A nanobody against the iron-hydroxamate import protein FhuC

The target is the iron(3+)-hydroxamate import ATP-binding protein FhuC from Verrucomicrobiota.

Target sequence: MESSHDIFRLHEITVHYGARCALERVTAQIPCGGLVALVGPNGAGKSTLLKALLGWLPLTRGEVRLGDRHPSHLHPRLAYLPQRAEVEWDFPVSVREVVAQGRWPVRGYFGRLTAADWQRVDEALEELDLTAFGGEQIRRLSGGQQQRMFLARAVAQGADIFLLDEPFTGLDLAATAELLHLLHRWRGQGRTVIAAVHDLPLVRVHFAHALLLDTRLVAAGSVDAVLTDDNLAAAYRQRIPVLGARP

Starting nanobody, numbered sequentially along the chain: QVQLVESGGGLVQAGGSLRLSCAASGLILSIYNVAWFRRAPGKEREFVAAIEWIPGIIYYADSVKGRFTISRDHAKNTVSLQMNSLRPEDTAVYYCAAQDPGYLFPPYGPDGYDYWGQGTRVTVSA

Every structure and every effect on binding described here comes from computation, not measurement.

P106→N, in the binder's CDR3, is predicted to bind far better than the starting design. The proline only grazes target W56, whereas asparagine rests against it. Removing proline's backbone constraint may let the loop settle onto the indole ring. This mutant becomes the incumbent, the design on which further mutations are made.

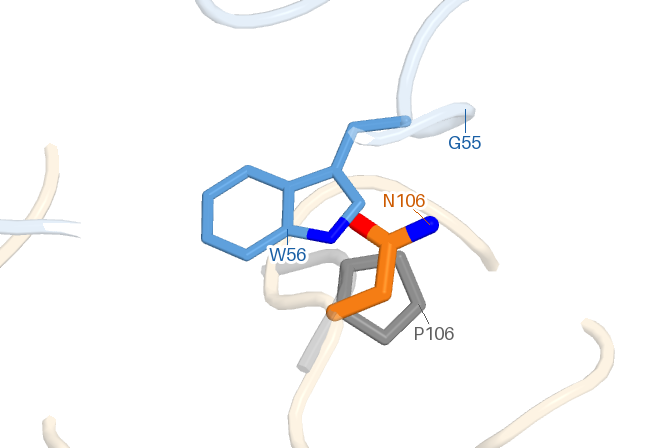
P106→N beside target G55 and W56, with the old side chain in gray, the new one in orange and target residues in blue. Here and below, any dashes link polar atoms that lie close in one sampled model; the description keeps to bonds found in a majority of the models.

I54→L + N106→W underperforms the incumbent by a wide margin in silico. In the incumbent, I54 of CDR2 lies against target F91 and hydrogen-bonds through its backbone to target Q101, while N106 meets target W56. The mutant cannot be placed reliably on the target, so contacts do not reveal which mutation is responsible.

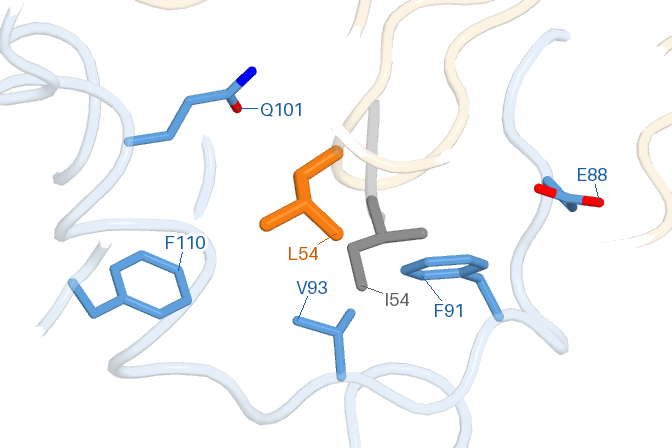
I54→L with target E88, F91, V93, Q101 and F110.

With P55→A in CDR2, the modelled interface improves. Proline touches target V93, V98 and I138, and alanine keeps only V93. The neighbouring binder residue I54 now reaches V93 too, although framework D62 loses its salt bridge to target R20. The contacts do not readily explain the gain, but a smaller, less constrained residue may seat the loop more comfortably. A55 is carried forward.

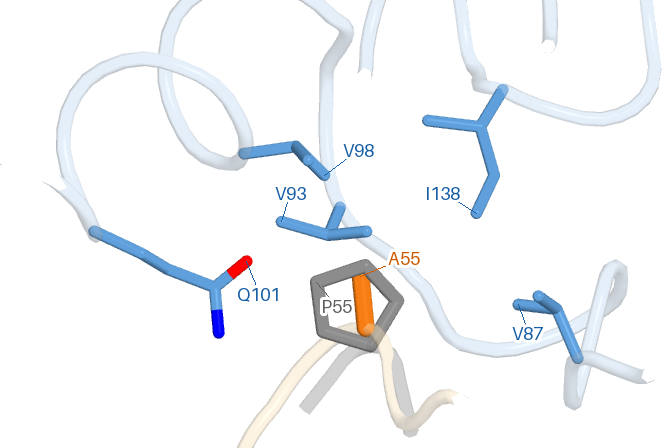
P55→A among target V87, V93, V98, Q101 and I138.

I57→F + Y103→G is predicted to bind about as well as the incumbent. In CDR2, phenylalanine keeps isoleucine's contacts with target P82, A85 and F150 and adds L81 and V87. In CDR3, glycine gives up tyrosine's light touch on target H75 and P105. The two mutations may each be neutral or may cancel, and neither is kept.

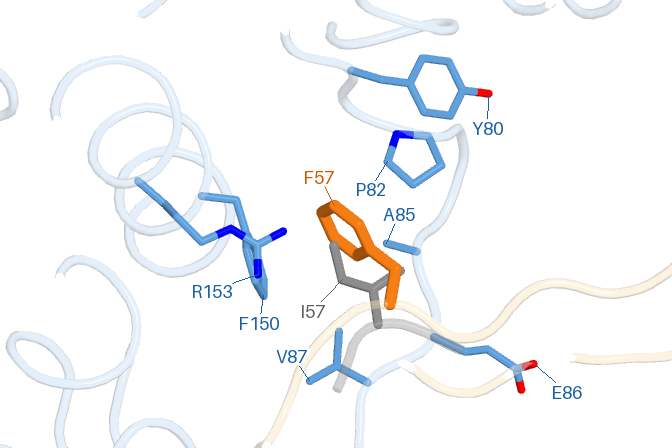
I57→F with nearby target residues, including P82, A85, V87 and F150.

E52→H + Y103→G is expected to be a much weaker binder. Histidine replaces the CDR2 carboxylate that forms a salt bridge with target R153, and no dependable binding arrangement emerges. Because Y103→G is tolerated alongside I57→F, the lost charge pair is the likelier cause.

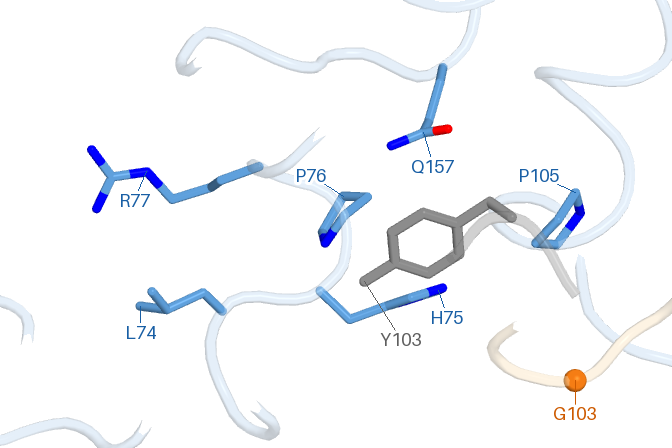
Y103→G near target H75, P76, P105 and Q157, with the mutant laid onto the earlier design's pose.

W53→Y + P107→F underperforms in silico. At CDR2 position 53, tyrosine preserves the backbone hydrogen bond to target Q101 and the packing against Q101 and W104. In CDR3, proline 107 sits against target W56, which the larger phenylalanine only brushes. The looser fit there is a plausible cause, though the smaller ring at position 53 could also contribute.

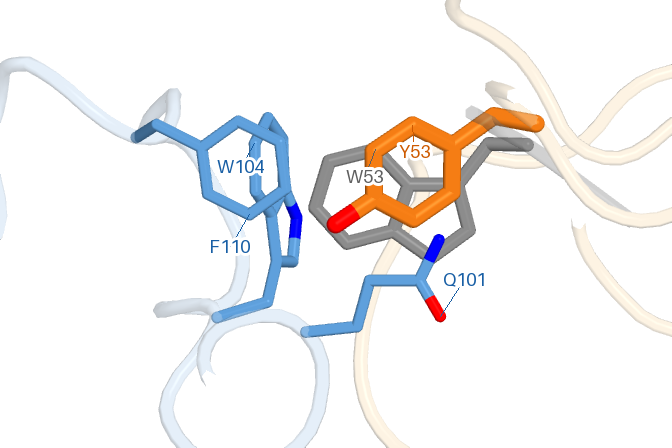
W53→Y beside target Q101, W104 and F110.

With E52→W, the modelled interface deteriorates sharply. The salt bridge to target R153 disappears, tryptophan finds no lasting partner, and binder W53 loses its backbone hydrogen bond to target Q101. New packing elsewhere in CDR2 does not compensate. This single mutation supports the inference that the site calls for a negative charge opposite the arginine.

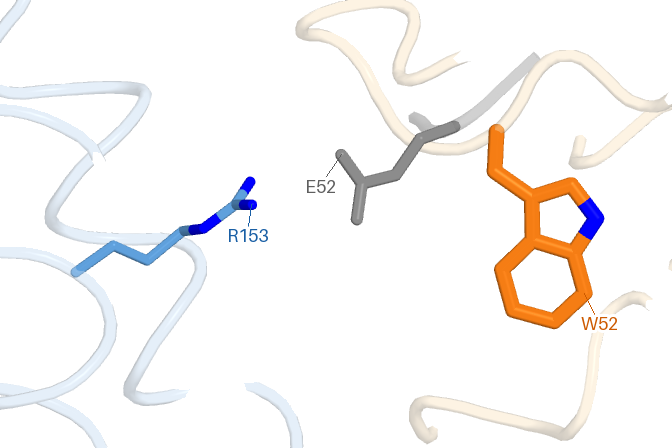
E52→W with target R153.

I54→L + Y103→F outperforms the incumbent in silico. Leucine retains isoleucine's contacts with target F91 and Q101 but leaves V93. Where tyrosine only skims target H75 and P105, phenylalanine nestles against target H75, P76, G102 and Q157, perhaps because it has no hydroxyl to accommodate. Binder Q99 and P101 also gain contact with target R107 and F110, respectively, and the salt bridge from binder D62 to target R20 returns. Neither mutation can be credited alone, and both enter the incumbent. The acceptance of leucine here casts suspicion on N106→W in the earlier pairing.

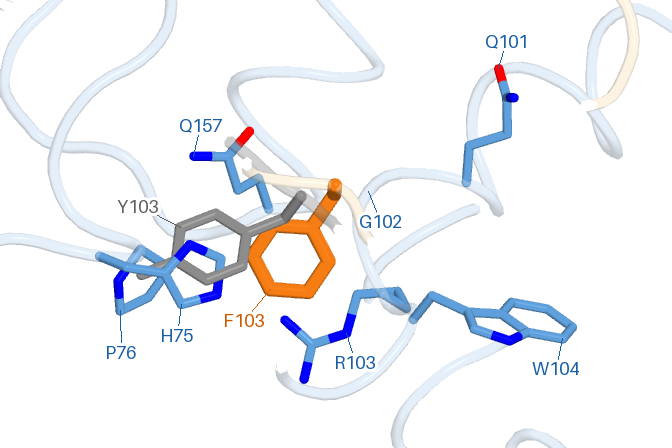
Y103→F with surrounding target residues, including H75, P76, G102 and Q157.

A55→P, which restores the starting residue, is predicted to bind worse. Alanine in this incumbent lies against target F91, while proline contacts V87, V98 and F150 instead. Binder L54 gains a backbone hydrogen bond to target Q101 but stops packing against it, and binder I57 and I58 lose target A85 and V87, respectively. Proline appears to make its own contacts at the expense of its neighbours' fit.

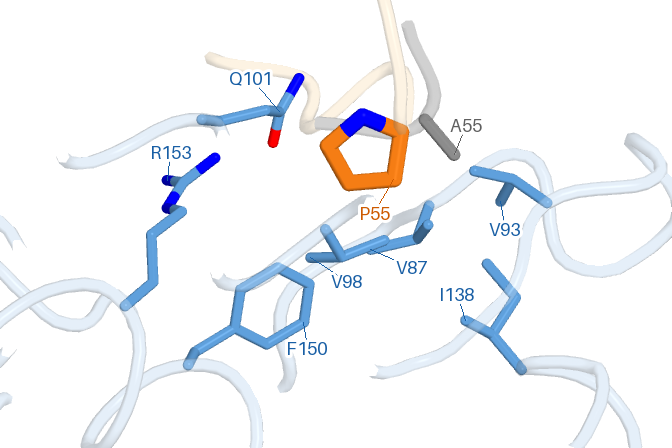
A55→P among target residues including V87, V93, V98 and F150.

The modelled interface deteriorates with G102→Y + D114→W, both in CDR3. Tyrosine reaches target G108 from a position that had no stable contact, but tryptophan forfeits aspartate's salt bridge to target R107 and finds no replacement. Binder Q99, P101 and F103 also disengage from target R107, F110 and H75, respectively. Either the lost charge or the lost glycine flexibility could unsettle the loop.

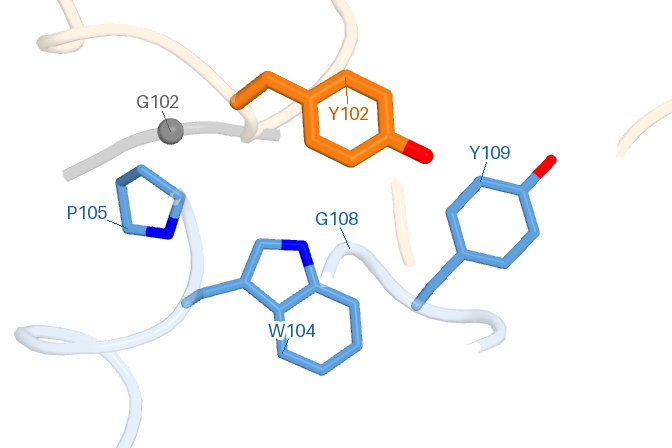
G102→Y near target W104, P105, G108 and Y109.

D100→F is expected to be a weaker binder. This CDR3 aspartate lies against target R107, whereas phenylalanine meets target Y109. Binder Q99 and P101 again lose their partners, and the salt bridge from D62 to target R20 opens. A small acidic residue probably suits the surroundings of R107 better than an aromatic ring does.

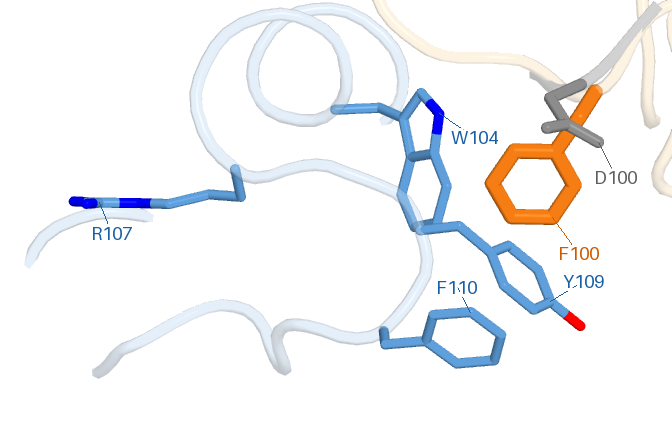
D100→F with target W104, R107, Y109 and F110.

L29→S in CDR1 leaves predicted binding essentially unchanged. Leucine has no persistent contact with the target, and serine only just reaches target W104. Gains and losses elsewhere seem to balance: binder G56, for example, acquires a backbone hydrogen bond to target E88, while binder W53 loses its bond to target Q101. The incumbent stays.

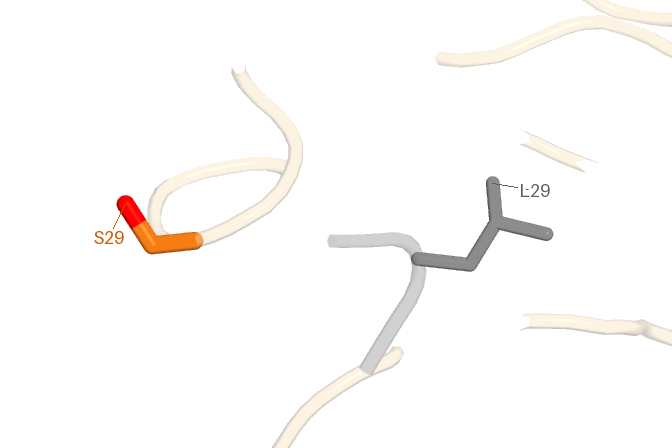
L29→S with the old binder laid onto the new pose and no target residue close enough to be drawn.

I51→H + Y59→I underperforms severely in silico. In the incumbent's CDR2, I51 lies against target E88, and Y59 against the aromatic target residues W56 and Y80. The mutant has no trustworthy modelled placement, so the effects of added polarity at 51 and a missing ring at 59 cannot be separated.

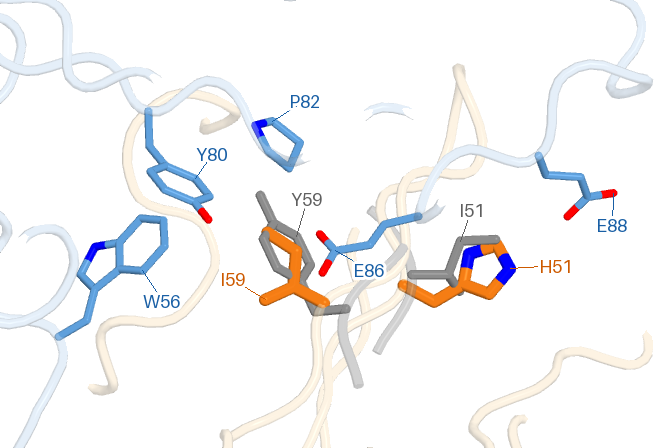
I51→H + Y59→I with target W56, Y80, P82, E86 and E88.

G56→L + G102→E is predicted to bind far worse. Binder G56, in CDR2, lightly touches target E86, V87, Q101 and R153. Leucine reaches target V98 and forms a backbone hydrogen bond with E88, but framework R72 loses both its salt bridge and its hydrogen bond to that same glutamate. Binder position 102 makes no stable contact before or after. Bulk at 56 may displace the binder, although the new glutamate cannot be cleared of blame.

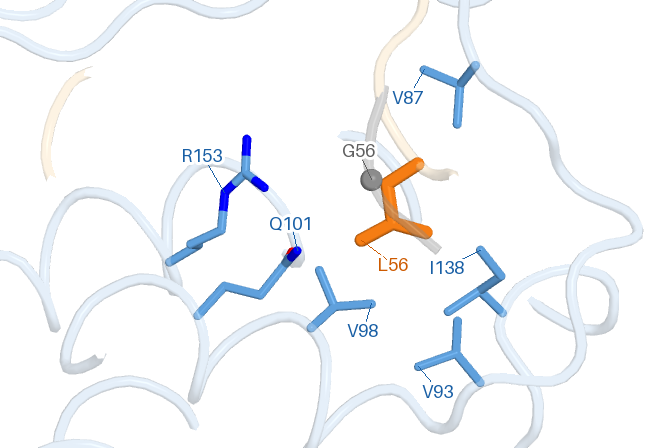
G56→L among target residues including V87, V98, Q101 and R153.

E52→D + G56→L is expected to be a far weaker binder. Aspartate keeps the negative charge but is one methylene shorter, and the salt bridge to target R153 dwindles to a marginal contact. Leucine again meets target V98, while binder S30 and I51 lose target F91 and E88, respectively, and W53 loses its hydrogen bond to target Q101. Reach may matter at position 52, but G56→L could itself account for the decline.

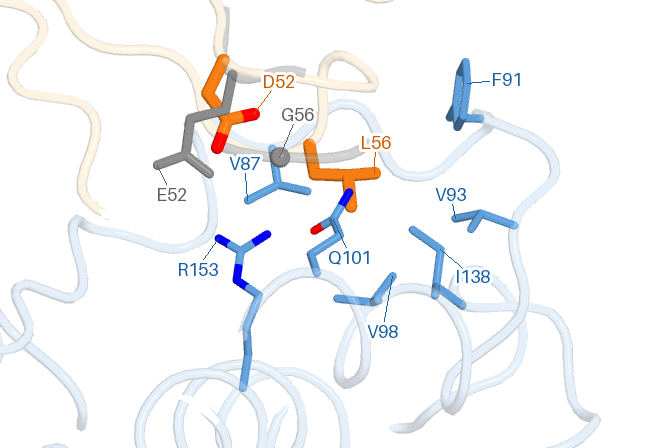
E52→D + G56→L with target residues including F91, V98, Q101 and R153.

S30→V performs on a par with the incumbent in silico. Serine and valine both rest against target F91, suggesting that this CDR1 contact needs no hydroxyl. Binder Q99 and D114 lose target R107, and P101 loses target F110, without an evident penalty, so those losses alone may not explain the earlier CDR3 results. The mutation is not kept.

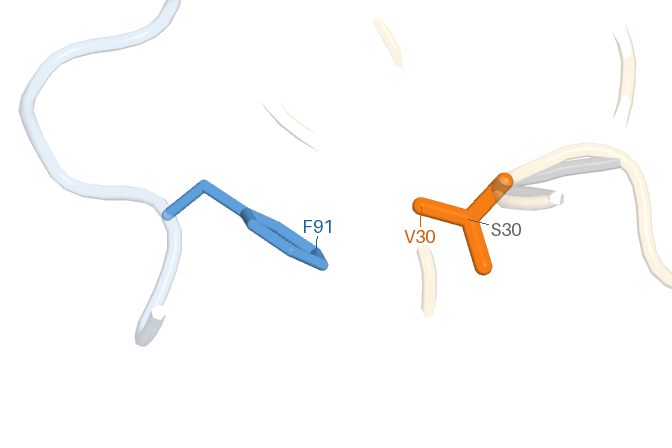
S30→V beside target F91.

The best design overall carries I54→L + P55→A + Y103→F + P106→N. It is predicted to bind far better than the starting nanobody, with moderate confidence in the modelled interface.

Final sequence: QVQLVESGGGLVQAGGSLRLSCAASGLILSIYNVAWFRRAPGKEREFVAAIEWLAGIIYYADSVKGRFTISRDHAKNTVSLQMNSLRPEDTAVYYCAAQDPGFLFNPYGPDGYDYWGQGTRVTVSA

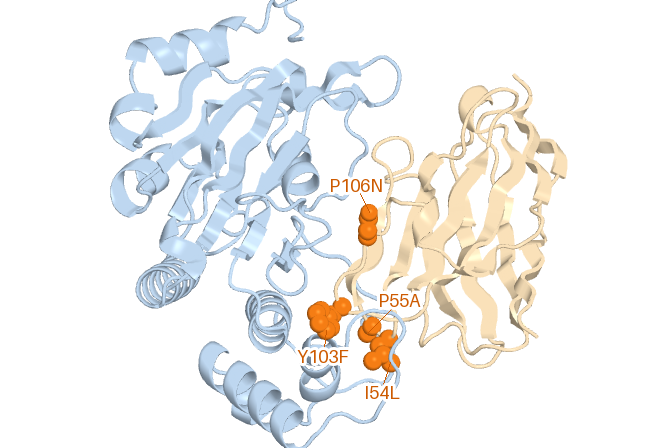
The whole final complex, with the target in pale blue, the binder in pale orange and the side chains that differ from the start as orange spheres.

The predictions favor a binder whose CDR2 combines a charge pair with closely fitted hydrophobic packing. Glutamate at 52 faces target R153, and tryptophan at 53 lies against target Q101 and W104. Aliphatic residues at 54, 57 and 58 cover the target surface around F91, P82, F150 and V87. Alanine is preferred to proline at 55, a comparison made in both directions. Framework R72 adds a salt bridge to target E88.

In CDR3, the predictions favor asparagine over proline at 106, joining P107 and Y108 around target W56. They also favor phenylalanine at 103 beside target H75 and P76, at least together with leucine at 54, and retaining the aspartates at 100 and 114 near target R107. The changes to avoid are replacing E52, restoring proline at 55 and putting phenylalanine at 100. Evidence from paired mutations also counsels against replacing the binder's glycines at 56 and 102, disturbing I51 and Y59, or placing large aromatics at 106, 107 and 114.